Client: The target is a YbaK family protein from Bacillales: MNVITSFKEKKREKEIKYERKLLRELSLDKLQRKASETFRFFYPHDQLPAIVEDGCIDMAIEAYLLGASYSRFGYYGESAERVKVRCAKQEQYLADALFEFFCFFSSPHEKDAEILHDTCDCYISYWWLEGFETGKKRWRLKLH

The starting nanobody, numbered sequentially along its chain, is: EVQLVESGGGLVQAGGSLRLSCVASGIIFGLKMAAWYRQPPGNERDWVATISKSATKYADSVKGRFTVSRDNAKNTLYLQMNSLEPEDTATYYCWDYVHSIWGQGTLVTVSS

Co-folded model of the target and the binder:
């Protein structure tokens, strides 16, 4: 194993440790509530199937970590709006992935596809912002 | 700080109309996707309508009578309520999907 490979492994370990610290700030209750609040108008009784809820939570965690990974720019003064532009492609990838997940497991009515995609966009944006703000707070406190 | 403020509620006779407004301030990404909910006296909040960038969706109980719209330049959400019925009596709330925040509500009373 050469020096370059060892350096990459150390960097990955540091990133995983940081991510675990950030994830301690999340509660399962908040994750479940946000998934329900966001998508309940597609379901008459506010009951997401367990597999759908799990997918929403997984994507929430991904969006949260994405926002946190860009929090340094916010700590140094860049607005959330401008920082969001920096990772717009990655954010859109997550939103599209969530939309495809809904299409696969929920088979939405054709008439609801546009509003469902818009809902996925907003859900990813919410969690991105939560991660960005939490990461900014930890950066300010030098806990990164 | 994000804040939503509803207005336009009041007392109206059955068959009448009202237009509610929800003004948003402090929104980071603009008012992209928002909803109206209502809470009848002694009951839970019920979904009424949602407007997104591309589309709208309505609860069956209000289809054809209520219209949701928005003015992005003013960060304002509207609910036009026509052919009001006593069952429409409730406190009406707006909700922003991106910031996950509620307004304080505006009371609509429909008398028979």
């Amino acid at each position: 194993m050469n020096v370059i490979t060892s350096f990459k492994e150390k960097k990955r370990e540091k990133e995983i440790k940081y991510e675990r610290k950030l994830l301690r700030e999340l509660s399962l209750d908040k994750l479940q509530r946000k998934a329900s609040e966001t998508f309940r108008f597609f379901y008459p009784h506010d009951q997401l199937p367990a597999i759908v809820e799990d997918g929403c939570i997984d994507m929430a965690i991904e969006a949260y970590l994405l926002g946190a990974s860009y929090s340094r720019f916010g700590y140094y003064g860049e607005s959330a709006e401008r920082v969001k532009v920096r990772c717009a492609k990655q954010e859109q990838y997550l939103a599209d992935a969530l939309f495809e997940f809904f299409c696969f497991f929920s088979s939405p009515h054709e008439k609801d596809a546009e509003i469902l995609h818009d809902t996925c966009d907003c859900y990813i944006s919410y969690w991105w912002l939560e991660g960005f703000e939490t990461g900014k707070k930890r950066w300010r406190l030098k806990l990164h | 700080e994000v804040q939503l403020v509803e207005s336009g509620g009041g007392l109206v006779q059955a068959g009448g109309s009202l237009r509610l407004s929800c003004v948003a301030s402090g929104i980071i990404f603009g008012l992209k996707m928002a909803a109206w909910y209502r809470q009848p006296p002694g009951n839970e909040r019920d979904w009424v309508a949602t407007i997104s960038k591309s589309a709208t969706k309505y609860a069956d109980s209000v289809k054809g009578r209520f219209t949701v719209s928005r003015d992005n330049a003013k960060n304002t959400l509207y609910l036009q309520m026509n052919s009001l019925e006593p069952e429409d009596t409730a406190t009406y709330y707006c909700w922003d999907y991106v910031h996950s925040i509620w307004g304080q509500g505006t009371l609509v009373t429909v008398s028979s």

Consultant: Every structure and effect on binding here is a computational judgment from a predicted interface, not a measurement.

Client: Does Ser52Lys, in the binder's CDR2, bring stronger binding than the starting design?

Consultant: Ser52 touches and hydrogen-bonds to the target's Asp118. No, predicted binding weakens greatly, and no reliable pose emerges. Although lysine complements aspartate in charge, it is probably too long to replace serine's close hydroxyl contact.

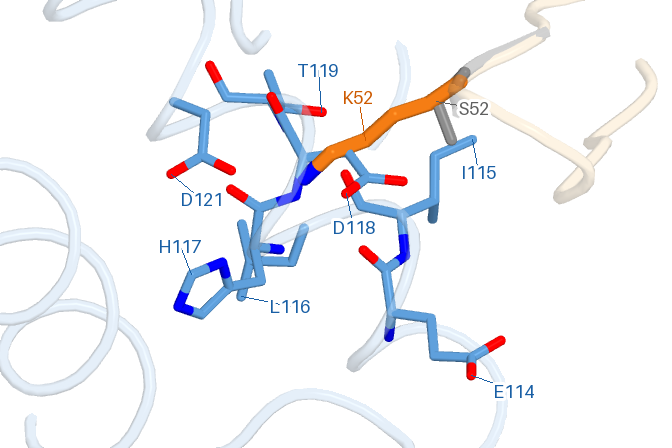
Ser52Lys overlaid on the earlier pose near target Asp118, with the old side chain gray, the new one orange and target residues blue. Each close-up shows one of several predicted models, with close polar atoms joined by dashes; the description keeps to bonds found in a majority of the models.

Client: Would Phe29Ala/Ser100Thr outcompete the starting design?

Consultant: In CDR1, Phe29 rests against target Ala80, Glu81, Lys84 and Leu129. In CDR3, Ser100 hydrogen-bonds to target Lys34 and Glu37 and touches Tyr126. This candidate is predicted to lose badly, with no dependable placement. Removing the ring may cost packing, but threonine's added methyl could also interfere.

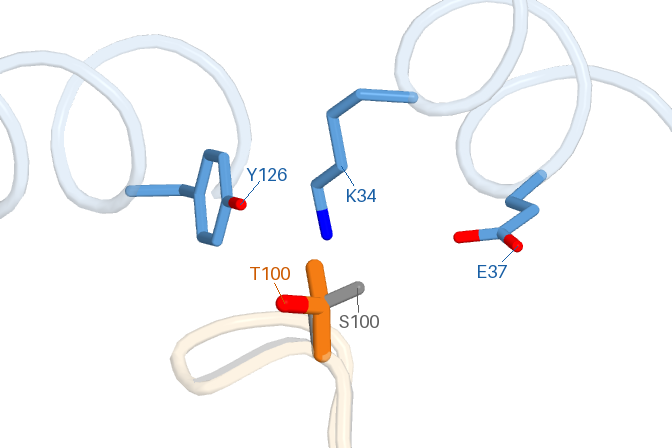
Ser100Thr overlaid on the earlier pose, with target Lys34, Glu37 and Tyr126.

Client: Should Thr50His/Ala55Met be considered a downgrade?

Consultant: Both CDR2 residues touch target Ile115, and Thr50 also meets target Phe41. Yes, it is a large predicted downgrade. The pose is uncertain, but either larger side chain might crowd this hydrophobic patch.

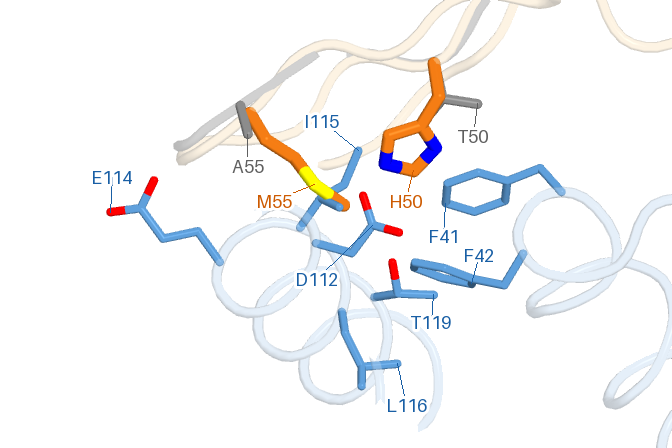
Thr50His/Ala55Met overlaid on the earlier pose near target Phe41 and Ile115.

Client: What is the effect of Ser52Arg/Lys53Tyr?

Consultant: Both original residues lie against target Asp118, with Ser52 supplying a hydrogen bond. The computed effect is negative, strongly so. No convincing complex forms, perhaps because the bulky replacements keep CDR2 from settling around the aspartate.

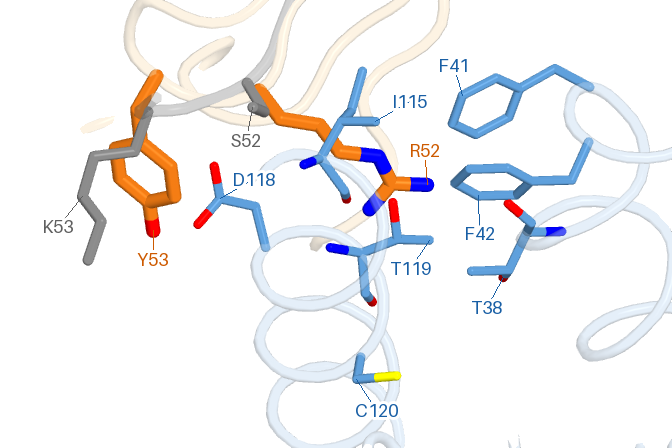
Ser52Arg/Lys53Tyr overlaid on the earlier pose, with target Phe41, Ile115 and Asp118.

Client: If I drop Phe29Tyr/Met33Phe from the panel, do I miss a better binder?

Consultant: Phe29 contacts the target around Leu129, while Met33, also in CDR1, lies against target Phe41, Asp118, Thr119 and Cys122. No, drop it; predicted binding declines sharply. The new contacts are unresolved. A rigid ring may not fit where methionine does, though tyrosine's hydroxyl could share the blame.

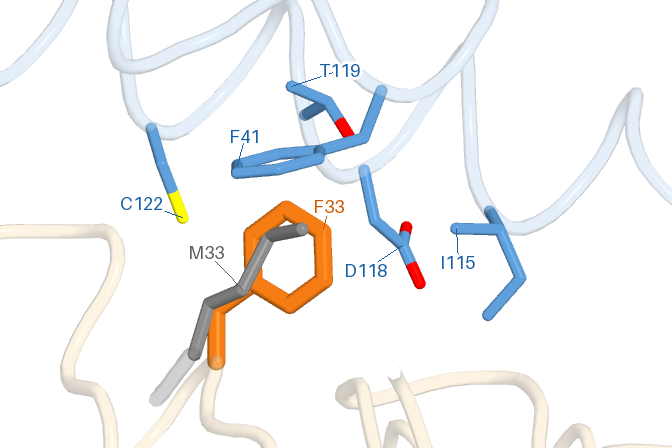
Met33Phe among target Phe41, Thr119 and Cys122.

Client: Does Thr50Asp/Ser100Gly strengthen binding?

Consultant: Thr50 sits against target Phe41 and Ile115, and Ser100 hydrogen-bonds to target Lys34 and Glu37. No, modelled binding is much weaker, without a trustworthy pose. Aspartate would put charge against nonpolar surface, and glycine removes a hydroxyl; either could be costly.

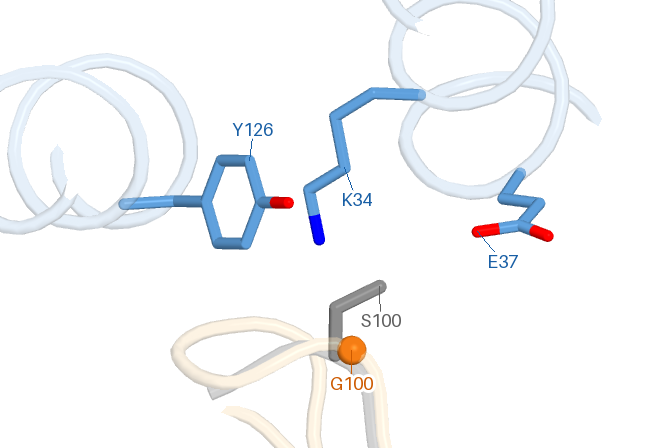
Ser100Gly overlaid on the earlier pose near target Lys34 and Glu37.

Client: Would Thr50Phe/Ala55Lys beat the starting design to the target?

Consultant: Thr50 and Ala55 are the small residues meeting target Ile115. No, this candidate is expected to lose by a wide margin. Its placement is unreliable, but phenylalanine may be too large despite being hydrophobic, or lysine too long and charged.

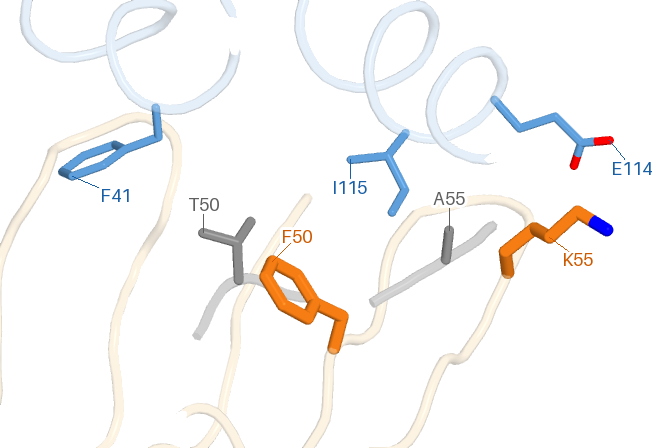
Thr50Phe/Ala55Lys with target Phe41, Glu114 and Ile115.

Client: Does Lys53Arg/Ala55Val count as a downgrade?

Consultant: Lys53 leans on target Asp118, and Ala55 on target Ile115. Yes, the prediction is a severe downgrade, with no settled pose. These substitutions are conservative, so CDR2 may have little spare room, though no contacts establish that.

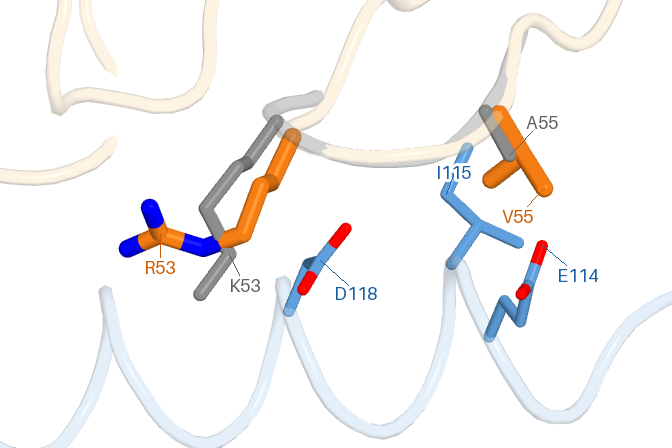
Lys53Arg/Ala55Val overlaid on the earlier pose near target Ile115 and Asp118.

Client: Briefly, what does Met33Arg do to binding?

Consultant: Met33 nestles among target Phe41, Asp118, Thr119 and Cys122. The predicted effect is very negative, and the binder finds no clear position. Burying arginine's charge probably costs more than pairing with target Asp118 could repay.

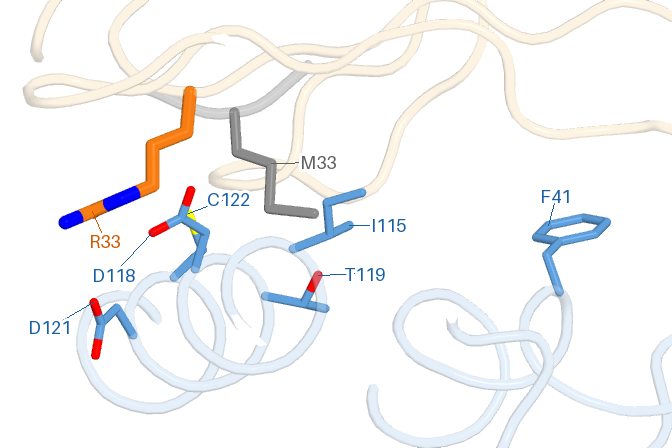
Met33Arg with target Phe41, Asp118 and Cys122.

Client: Would leaving out Thr50Asn/Tyr97Phe mean missing a better binder?

Consultant: Thr50 touches target Phe41 and Ile115. Tyr97, in CDR3, contacts target Thr38 and Phe41 and has a backbone hydrogen bond with Lys34. No, leave it out; expected binding falls steeply. Without a credible pose, I can only suspect the more polar asparagine, the lost tyrosine hydroxyl, or both.

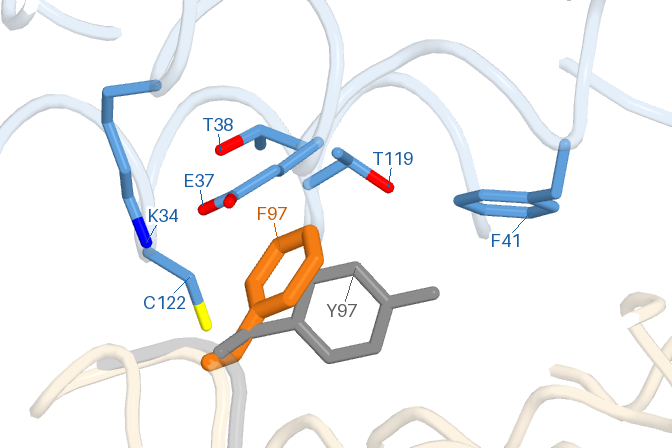
Tyr97Phe overlaid on the earlier pose near target Lys34, Thr38 and Phe41.

Client: Does Ile28Asn/Val98Phe give stronger binding than the starting design?

Consultant: Ile28 in CDR1 touches target Leu129, and Val98 in CDR3 touches target Cys122. Yes, stronger binding is predicted, making this the best design so far.

Asn28 still meets target Leu129. Phe98 spreads across target Cys122, Ser125, Tyr126 and Leu129 and adds a backbone hydrogen bond with Lys34. Elsewhere, binder Ala55 gains contact with target Glu114, while binder Tyr37 loses its hold on target Arg40. The ring's broader coverage of the helix plausibly explains the gain, but neither substitution is tested alone.

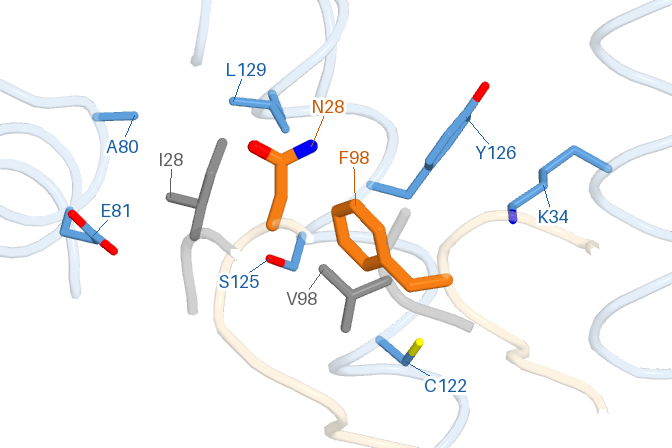
Ile28Asn/Val98Phe with target Cys122, Ser125, Tyr126 and Leu129.

Client: Built on that design, would Phe98Leu/Ser100Leu outcompete it?

Consultant: Phe98 covers the target helix from Cys122 to Leu129, and Ser100 hydrogen-bonds to target Lys34 and Glu37. No, it is predicted to lose heavily.

Leu98 only grazes target Cys122, Ser125 and Tyr126. Leu100 contacts target Lys34, Thr38 and Tyr126, with a backbone hydrogen bond to Lys34 but no bond to Glu37. The added packing apparently cannot make up for the ring and hydroxyl together.

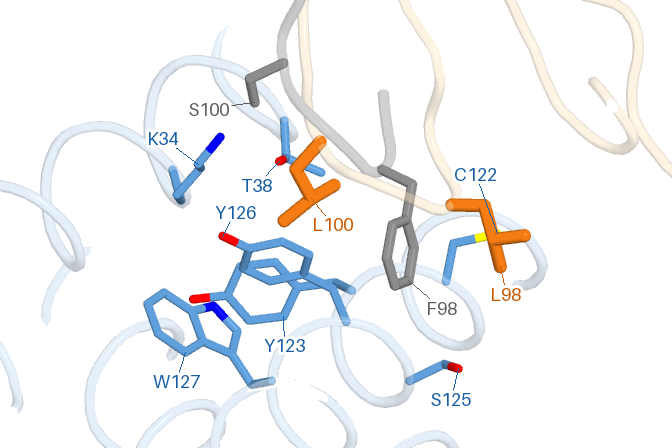
Phe98Leu/Ser100Leu with target Lys34, Thr38, Cys122 and Tyr126.

Client: Is Lys32Glu/Thr56Ile a downgrade from the best design so far?

Consultant: Neither Lys32 in CDR1 nor Thr56 in CDR2 consistently touches the target. No, it is a predicted upgrade, and both substitutions carry forward. Glu32 still makes no steady contact, Ile56 just brushes target Ile115, and binder Lys53 stops packing against target Asp118. These contacts do not explain the improvement.

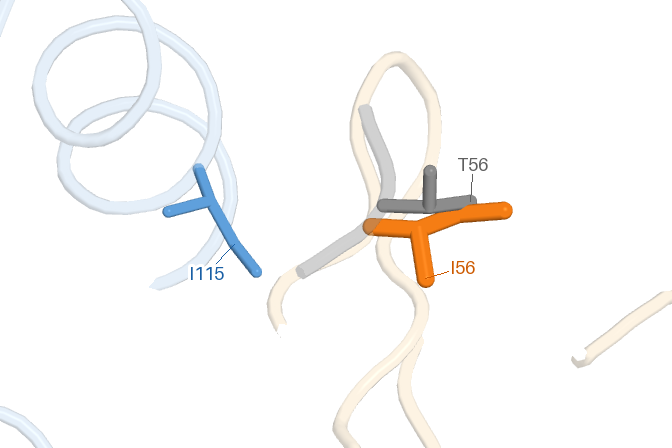
Thr56Ile beside target Ile115.

Client: How does Thr50Gln/Lys53Gln affect binding?

Consultant: Thr50 rests on target Phe41 and Ile115, while Lys53 now forms a salt bridge with target Asp121. The computed effect is negative, and large.

Gln50 trades that packing for a hydrogen bond to target Thr119. Gln53 loses the salt bridge and only skims target Asp118. In CDR3, Tyr97 loses target Phe41, and Phe98 loses target Leu129 and its backbone bond with Lys34. The new polar contacts seem poor compensation.

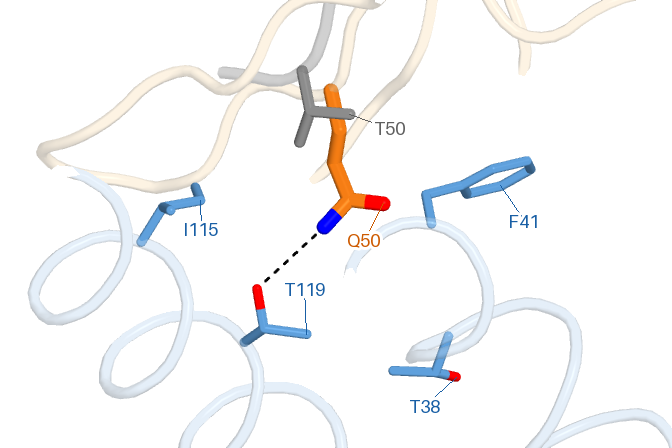
Thr50Gln with target Phe41, Ile115 and Thr119.

Client: Suppose I drop Ser52Arg/Ser54Glu. Am I passing up a better binder?

Consultant: Both CDR2 serines hydrogen-bond to target Asp118, Ser54 through its backbone as well. No, drop it; modelled binding is far weaker.

Arg52 forms salt bridges with target Asp118 and Asp121, but Glu54 has no lasting contact. The pose shifts, taking binder Trp47 and Thr50 off target Phe41. Arginine's length may displace the loop, and the acidic surface may repel glutamate.

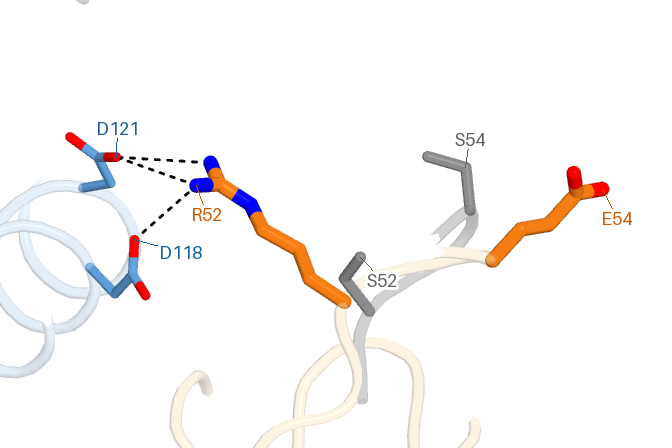
Ser52Arg/Ser54Glu near target Asp118 and Asp121, with the old binder overlaid on the new pose.

Client: Does Met33Leu bring stronger binding than the best design so far?

Consultant: Here Met33 contacts target Phe41, Thr119 and Cys122. Yes, predicted binding is stronger, so the substitution stays. Leu33 keeps target Thr119 and Cys122 but gives up Phe41, and binder Tyr97 gains contact with target Glu37. Leucine probably suits the site because it is nonpolar, less flexible than methionine and smaller than phenylalanine or arginine.

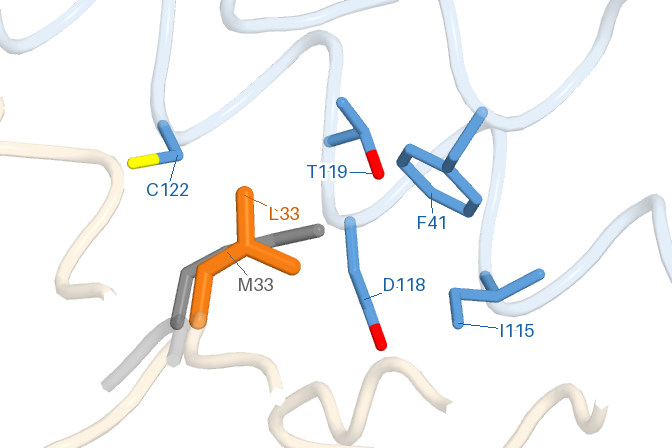
Met33Leu among target Phe41, Thr119 and Cys122.

Client: Which design is best overall?

Consultant: The one carrying Ile28Asn/Lys32Glu/Met33Leu/Thr56Ile/Val98Phe. It is predicted to bind far better than the start, with a confidently modelled interface: EVQLVESGGGLVQAGGSLRLSCVASGINFGLELAAWYRQPPGNERDWVATISKSAIKYADSVKGRFTVSRDNAKNTLYLQMNSLEPEDTATYYCWDYFHSIWGQGTLVTVSS

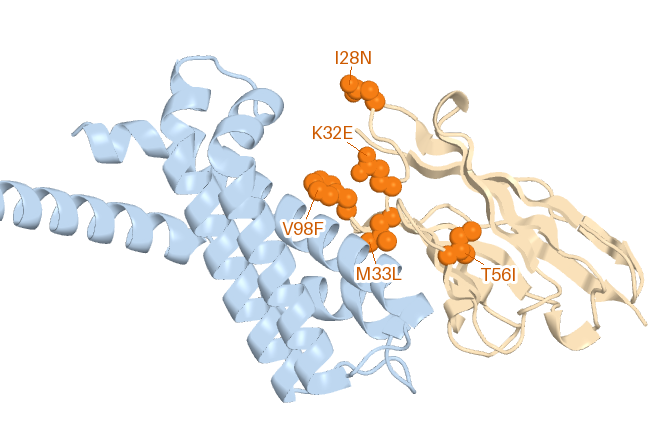
The final complex, with the target pale blue, the binder pale orange and the substituted side chains as orange spheres.

Client: What does this target want from a binder?

Consultant: The predictions favor close packing on its helices, bordered by short polar side chains. Binder Trp47, Thr50, Ala55 and Tyr97 cover the target's Phe41 and Ile115 region, along with binder Lys57, which also pairs with target Asp112. Binder position 33 favors a compact hydrophobic residue against target Thr119 and Cys122, and position 98 appears to favor an aromatic ring reaching target Tyr126 and Leu129. Small hydroxyl residues suit binder positions 52 and 54, which bond to target Asp118, and position 100, which bonds to target Lys34 and Glu37.

On the binder, the predictions argue against long, positively charged residues at 33 and 52, despite the target's nearby aspartates. Every candidate replacing Phe29, Thr50, Lys53, Ala55 or Ser100 also fares much worse, though always with a second substitution present. They favor keeping CDR2's small contact residues small, and preserving the packing around target Phe41 over trading it for new salt bridges.